Interviewer: The starting design is a 94-residue minibinder against a DUF2240 family protein from the Asgard group.

The target reads: MILAHLFRKRGREVNIEDAVRFLSFQCRYGRPTEVRRMLTLALNHEMISREGDHIRAEFLYHQQYLAPDMATTMRVQVSNSVEPMS

The binder reads: GLSPEELRRFRREFRRQIRASERELRELEALPGADPALLRRFRRILREARAYFRALFEDGAVPPSQEGEGALSIQFKIHVLQQTAADIRAAAAQ

A model of the two together, with the target as the first chain:
């Protein structure tokens, strides 16, 4: 699960632009706009919270809860109706 | 969209995790010192996870182009449920 990887590498609170750069270019999860939409979806589901320029993990990112083959859902594009996080 | 094989695999796994969360709720409701506000949060998120599950796998309400987003949404709710359960247990232990 890609959000867990982000927070394990960068800590519980991460600057949004750093998160987008990390997920887009180091992890190659998707294009920056796609990553920004995924972050908004995670925010909407209370998986993360936002204060100013930073996001904070609201889940246990040191643990794996789902079967490994479920990780392929991390590459699925989020609907264009979901606003990119800026 | 998701392949039929992916949909069957996700349905099975998400159902298992939702059932586990339902069992966890019964344990948390019996836990001495469980915070009522956190229990309300757990119940709400569990209800939402079940609603997303029905929409994706039972009601035919999710178009193929949104199946991946639906699966991701359920996955996020499951992680939040597990975090909320941990928060309840930690607060009750203090």
């Amino acid at each position: 699960m890609i959000l867990a990887h982000l927070f394990r590498k960068r800590g519980r609170e991460v600057n949004i632009e750093d998160a987008v750069r990390f997920l887009s270019f180091q992890c190659r999860y998707g294009r920056p706009t796609e990553v920004r939409r995924m972050l908004t979806l995670a925010l909407n589901h209370e998986m993360i919270s936002r204060e100013g320029d930073h996001i904070r993990a609201e889940f246990l990112y040191h643990q794996q809860y789902l079967a490994p083959d479920m990780a392929t859902t991390m590459r699925v594009q989020v609907s264009n109706s979901v606003e990119p996080m800026s | 969209g998701l392949s039929p094989e992916e949909l069957r695999r996700f349905r099975r796994e998400f159902r298992r995790q939702i059932r586990a969360s339902e069992r966890e709720l019964r344990e948390l409701e019996a836990l001495p010192g469980a915070d009522p506000a956190l229990l309300r949060r757990f119940r709400r998120i569990l209800r939402e996870a079940r609603a997303y599950f029905r929409a994706l796998f039972e009601d035919g309400a999710v178009p193929p182009s949104q199946e991946g987003e639906g699966a991701l949404s359920i996955q996020f709710k499951i992680h939040v449920l597990q975090q909320t359960a941990a928060d309840i247990r930690a607060a009750a232990a203090q």

How does it sit?

Designer: Every structure and binding outcome here is a computational prediction, not a measurement. Helix 3 supplies most of the interface, with F76 nestled among the target's M1, L3, M38, L41, A42, H45 and M47. Helix 2 pairs R41 and R44 with target E46, while helix 1 reaches target D69 and M70. This design is our first template, the running best to which each step's edits are applied.

Interviewer: Is the F76Q, H79F, Q82Y variant a stronger binder?

Designer: No, it's predicted to be far weaker, with no reliable placement on the target. In the template, H79 and Q82 lean against target Y65, and F76 fills the greasy pocket. A polar glutamine probably suits that pocket poorly, though the other edits may contribute.

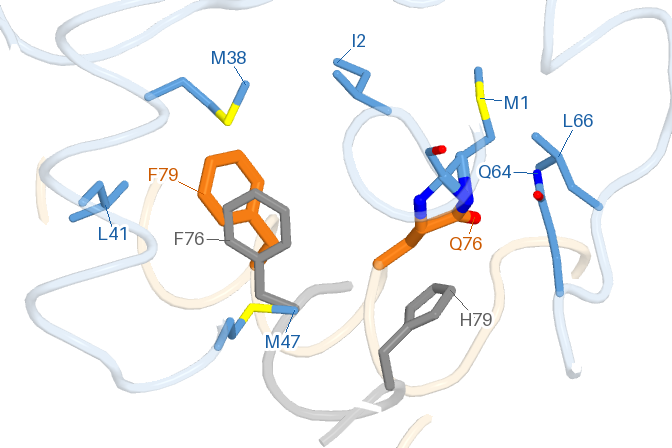
Binder edits F76Q and H79F near target M38, L41 and M47, with old side chains gray, new ones orange and target residues blue. The close-ups each come from a single predicted structure, whose polar contacts are dashed; the text follows the consensus of the predictions, so the two can differ.

Interviewer: Is binding worse or better with F10L, E69L and L72F?

Designer: Much worse in the prediction, which finds no convincing arrangement. F10 normally meets target M70, E69 and L72 share target L41, and E69 hydrogen-bonds to the backbone of target S79. A leucine side chain cannot make that bond, which may be part of the cost.

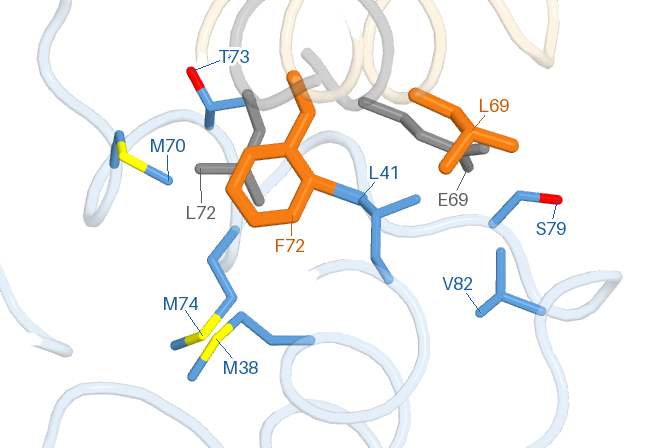
Binder edits L72F and E69L, with target M38, L41 and S79.

Interviewer: Are E6D, E13I and K77I harmful or helpful?

Designer: Very harmful, apparently, and the modelled complex becomes uncertain. E6 and E13 have little contact in the template, but K77 lies against target H45 and hydrogen-bonds to it. Isoleucine's inability to form that bond is one plausible cause.

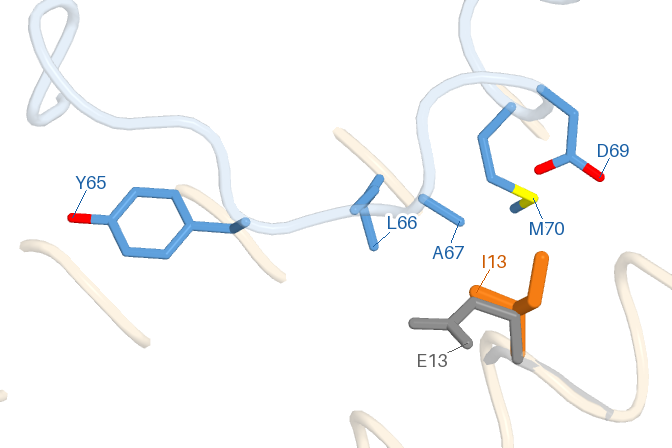
Binder edit E13I laid onto the template's pose, near target L66, A67 and M70.

Interviewer: Do F10Y, R44W and Q83H make a stronger binder?

Designer: No, a much weaker one is predicted. Y10 adds contact with target M74, but W44 gives up the salt bridge to target E46. H83 leaves target L60 and hydrogen-bonds to the backbone of target E58 instead. The losses seem to outweigh the gains, which include a salt bridge from binder E6 to target R75.

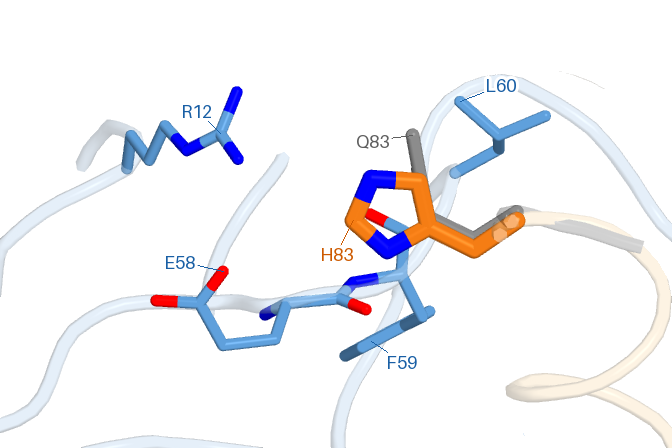
Binder edit Q83H, with target E58, F59 and L60.

Interviewer: Is binding worse or better with Y52P?

Designer: Worse, as modelled. Y52 rests against target H45, whereas proline makes no lasting contact, and binder K77 loses its hydrogen bond to that histidine too. Proline lacks the backbone amide hydrogen a helix relies on, so it may distort helix 2.

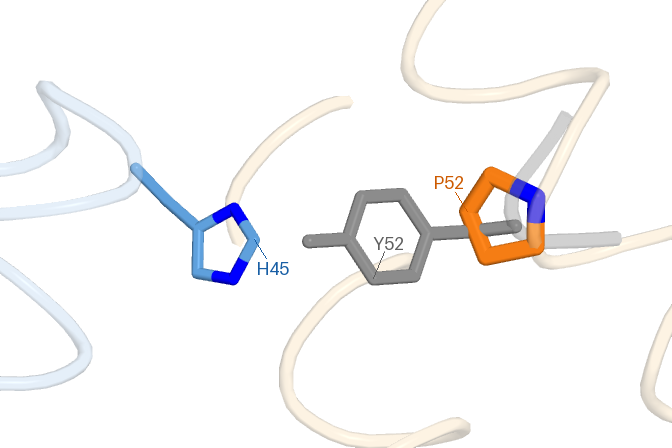
Binder edit Y52P beside target H45.

Interviewer: Is combining R9L, F10L and R44E harmful or helpful?

Designer: Severely harmful, by a prediction that cannot place the binder reliably. The edits remove the arginines paired with target D69 and E46, and the ring against target M70. Glutamate at 44 would also be expected to repel target E46.

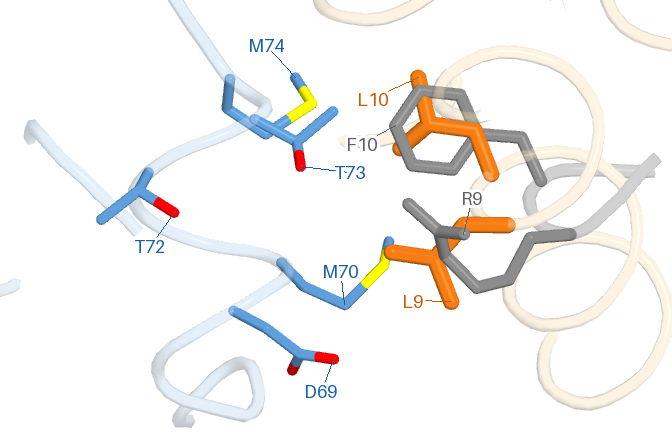
Binder edits F10L and R9L, with target D69, M70 and M74.

Interviewer: Is the F10G, F14V, Q75R variant a stronger binder?

Designer: No, it's computed to be far weaker, and its position is unresolved. F14 and Q75 have little hold on the target beforehand, but F10 covers target M70. Glycine removes that side chain and could loosen helix 1.

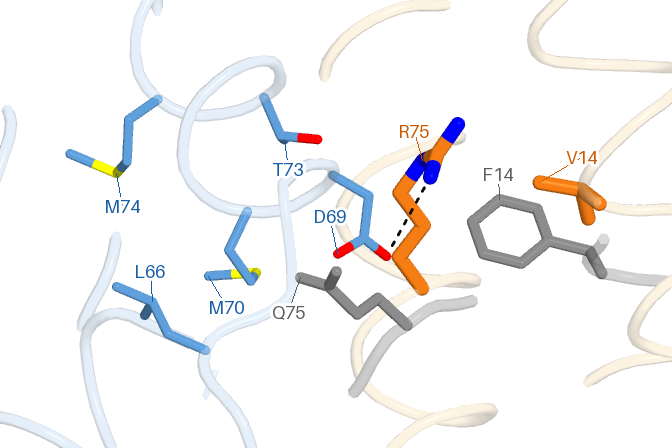
Binder edits Q75R and F14V, with target L66, M70 and M74.

Interviewer: Is binding worse or better with E13F, Q17E and R44K?

Designer: Predicted binding is worse. F13 gains contact with target M70, and position 17 stays marginal. K44 keeps the positive charge but loses the salt bridge to target E46, so arginine's longer reach may matter here.

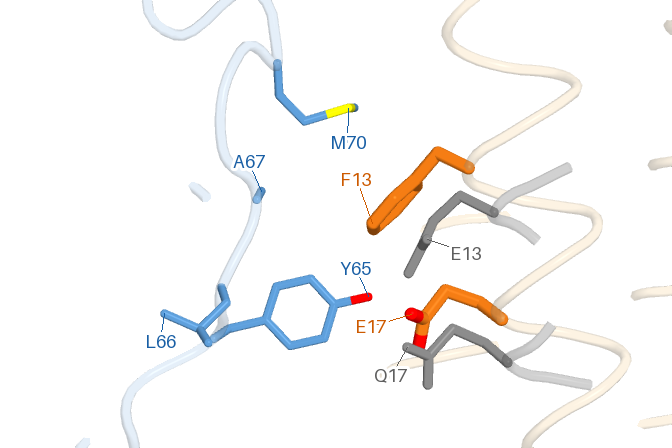
Binder edits E13F and Q17E, with target Y65, L66 and M70.

Interviewer: Are E13Y, L72R and F76H harmful or helpful?

Designer: Very harmful, apparently, with no trustworthy complex predicted. E13 is peripheral, but L72 and F76 both sit against target L41. A charge and a smaller, more polar ring probably fit that oily surface badly.

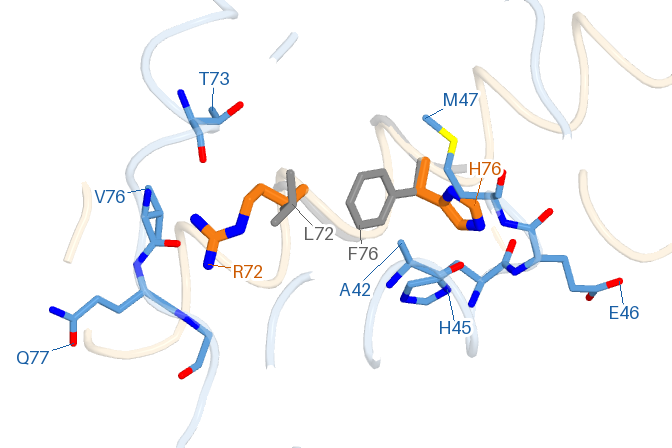
Binder edits F76H and L72R laid onto the template's pose, near target A42, H45, M47 and V76.

Interviewer: Is the Q83R variant a stronger binder?

Designer: Yes, it's predicted to be far stronger, and it becomes the template. Like glutamine, arginine lies along target E58, F59 and L60. It trades a hydrogen bond to the target's L60 backbone for a salt bridge with E58. That pairing plausibly drives the gain, despite the positive target R12 nearby.

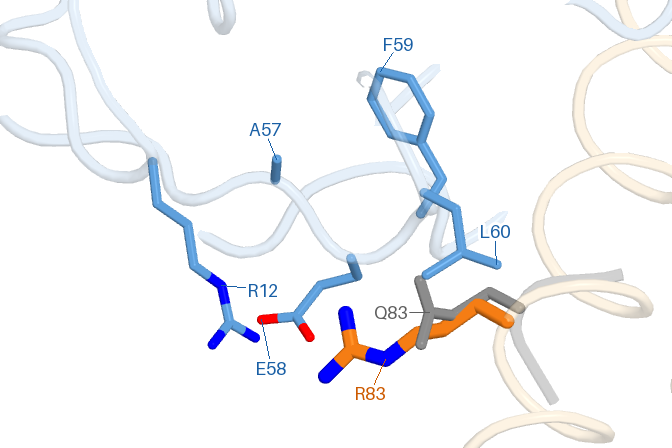
Binder edit Q83R, with target R12, E58, F59 and L60.

Interviewer: Is binding worse or better with E13Y, A71I and F76W?

Designer: Worse, as computed. Y13 gains a hydrogen bond to the backbone of target L66, and I71 reaches target M74. W76 stays in the pocket but loses target M1, while binder L72 and E69 part from target L41 and V78, respectively. The bulkier ring may be shifting helix 3.

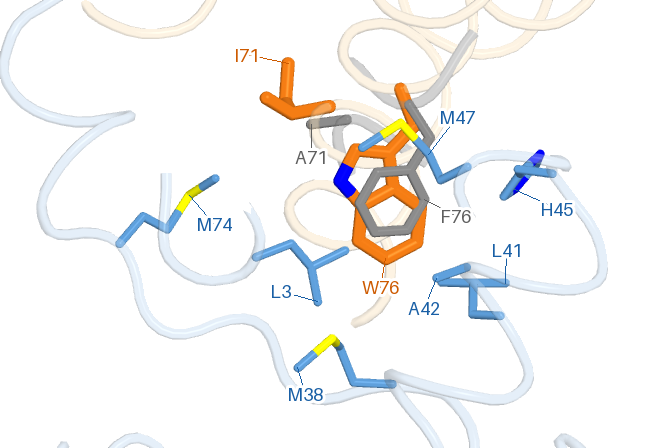
Binder edits F76W and A71I, with target L3, M38, L41 and M74.

Interviewer: Are Y52L, H79A and Q82V harmful or helpful?

Designer: Helpful, the prediction suggests, and all three enter the template. A79 keeps histidine's contacts with target M47, F59 and Y65, and V82 still meets target Y65. Small nonpolar side chains may suit this patch, though no edit is isolated, and binder F76 and R83 ease away from target M1 and E58, respectively. L52 only grazes target H45, which suggests that proline's earlier cost goes beyond losing the tyrosine contact.

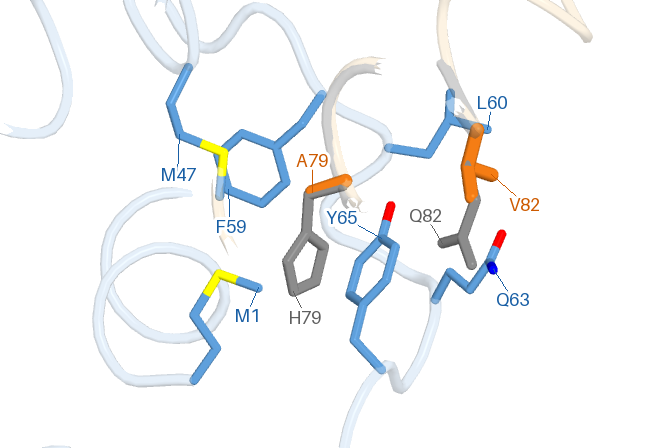
Binder edits H79A and Q82V, with target M47, F59 and Y65.

Interviewer: Is the E6T variant a stronger binder?

Designer: No, it's expected to bind about as well, so the template keeps E6. Threonine drops the glutamate's contact with target T73, which therefore seems to contribute little.

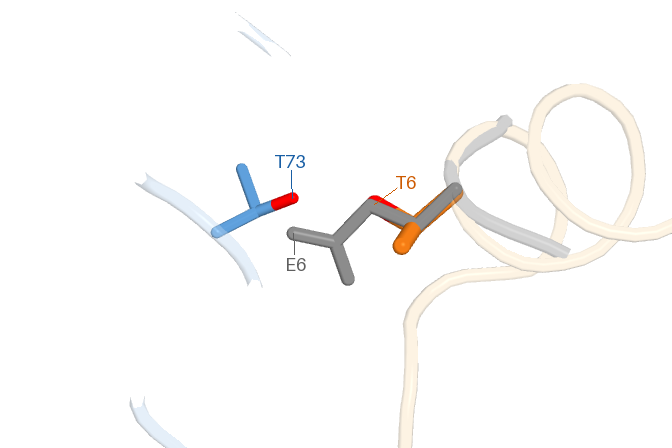
Binder edit E6T beside target T73.

Interviewer: Is binding worse or better with L2F, G70A and T84V?

Designer: Better in the prediction, and all three are carried forward. In the binder's opening loop, L2 merely brushes target V76, while F2 settles against both T73 and V76. Binder R83 also regains contact with target E58. Positions 70 and 84 have no persistent contact before or after, but alanine may steady helix 3 better than glycine, so the new ring cannot take sole credit.

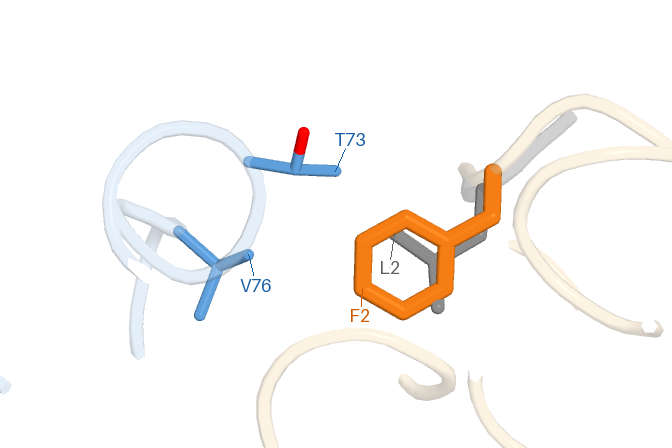
Binder edit L2F, with target T73 and V76.

Interviewer: Are R9E, G68I and R83G harmful or helpful?

Designer: Very harmful, as modelled. E9 loses the salt bridge to target D69, and G83 gives up nearly all contact with target E58, F59 and L60. I68 reaches target R75 and Q77, but binder F2 comes away from target T73 and V76. Losing both arginines probably accounts for much of the drop.

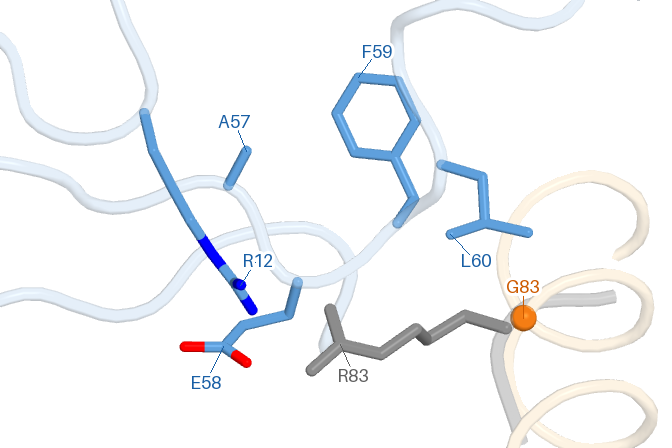
Binder edit R83G, with target E58, F59 and L60.

Interviewer: Do A79V, V82R and R83K make a stronger binder?

Designer: No, predicted binding is about the same, and the template stays. V79 adds target M1 to alanine's contacts, and R82 still meets target Y65. K83 keeps target F59 and L60, but leaves both E58 and the repelling R12. These positions seem to allow some variety, unless the effects cancel.

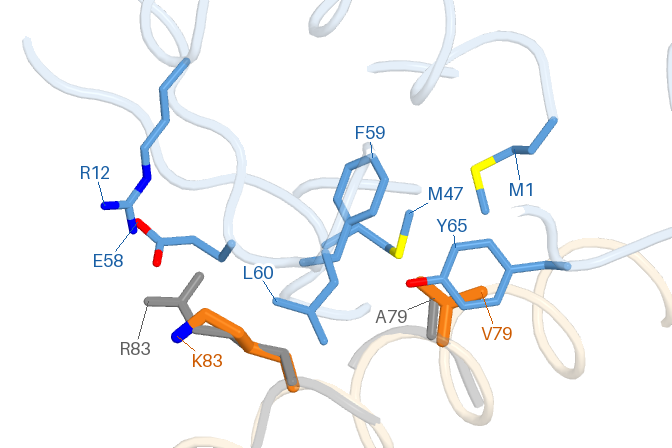
Binder edits A79V and R83K, with target M47, F59, L60 and Y65.

Interviewer: Is binding worse or better with F10Y, Q17I and A71F?

Designer: The prediction is worse. F10 lies against target M70, T73 and M74, whereas Y10 meets target P68 and hydrogen-bonds to T72. F71 likewise exchanges target M74 for P68, and I17 swaps a hydrogen bond to the target's Y65 backbone for contact with L66. The new arrangement seems a poor substitute for covering the methionines.

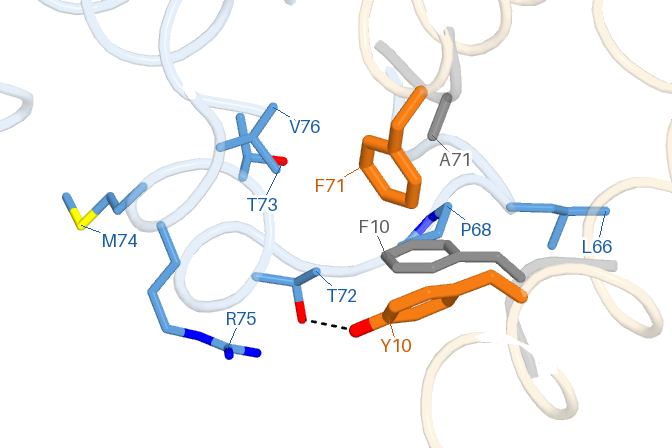
Binder edits F10Y and A71F, with target P68, T72, T73 and M74.

Interviewer: Is the step with E13D, R41V and V82A harmful or helpful?

Designer: Very harmful, by the computed result. Each side chain gets shorter: D13 loses target M70, V41 cannot form the salt bridge to target E46, and A82 only skims target Y65. Contact thins on all three helices, so the cost may be shared.

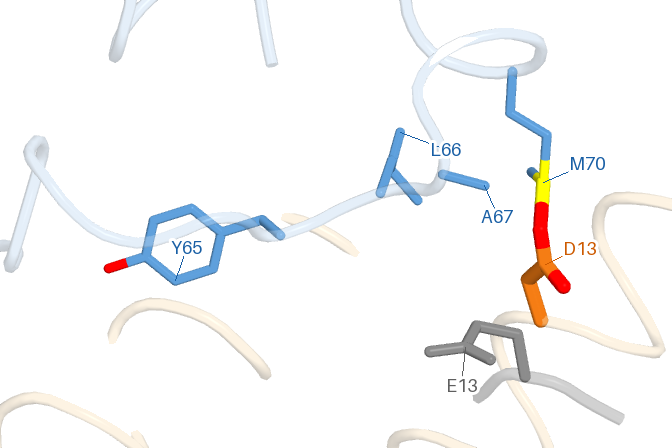
Binder edit E13D, with target L66, A67 and M70.

Interviewer: Is the F10Q, F76M, R83G variant a stronger binder?

Designer: No, it's predicted to be much weaker. Q10 keeps target M70 but loses T73 and M74, M76 no longer reaches target L3, and G83 retains only a faint touch on target L60. Removing two rings and the arginine probably weakens several anchors at once.

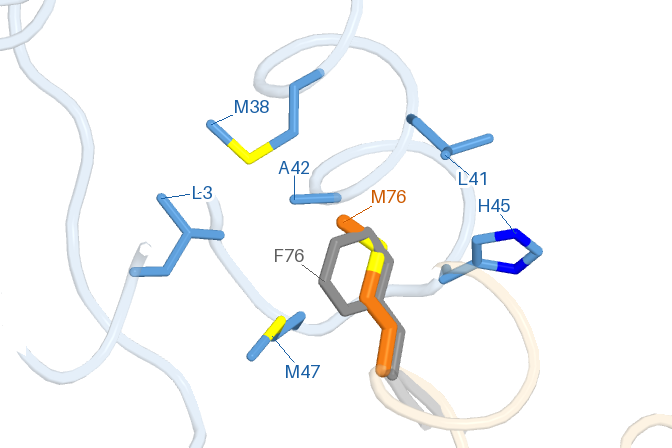
Binder edit F76M, with target L3, M38, L41 and M47.

Interviewer: Which design comes out best overall?

Designer: The template carrying L2F, Y52L, G70A, H79A, Q82V, Q83R and T84V. It's predicted to bind far better than the start, and its interface is modelled with confidence.

Its sequence is: GFSPEELRRFRREFRRQIRASERELRELEALPGADPALLRRFRRILREARALFRALFEDGAVPPSQEGEAALSIQFKIAVLVRVAADIRAAAAQ

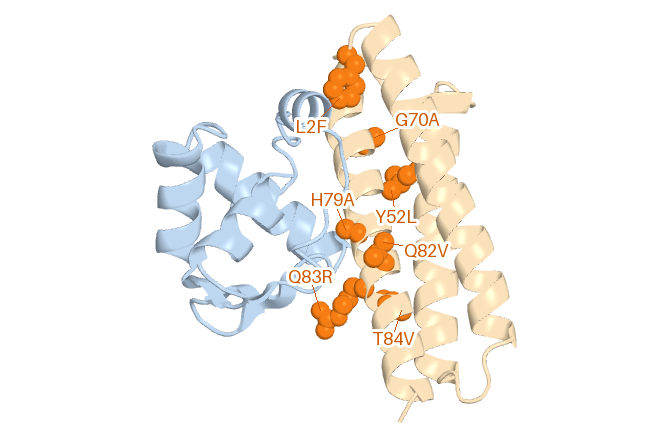
The whole final complex, with the target pale blue, the binder pale orange and side chains that differ from the start as orange spheres.

Interviewer: What does this target want from a binder?

Designer: The predictions favor a largely nonpolar face on helix 3, centred on F76 in the pocket around target M38, L41 and M47. Binder L72 and V80 flank it, and small side chains do well at 79 and 82, although a variant with arginine at 82 holds level. Phenylalanines at binder positions 2, 10 and 14 cover the target's stretch from M70 to V76.

Around that core, they favor arginines at 9, 41 and 44 facing target D69 and E46, with binder S73 and K77 hydrogen-bonding to target H45 and binder E69 to the backbone of target S79. The clearest single gain is arginine at 83. Its salt bridge to target E58 is absent from the final model, so a long, positive side chain lying along target F59 and L60 may matter more than that particular pairing.

They disfavor proline at 52, and combinations that replace F10 or F76, remove the salt bridges to target D69 or E46, or cut position 83 down to glycine. Apart from the proline, those warnings come from grouped edits, so each position's share remains uncertain.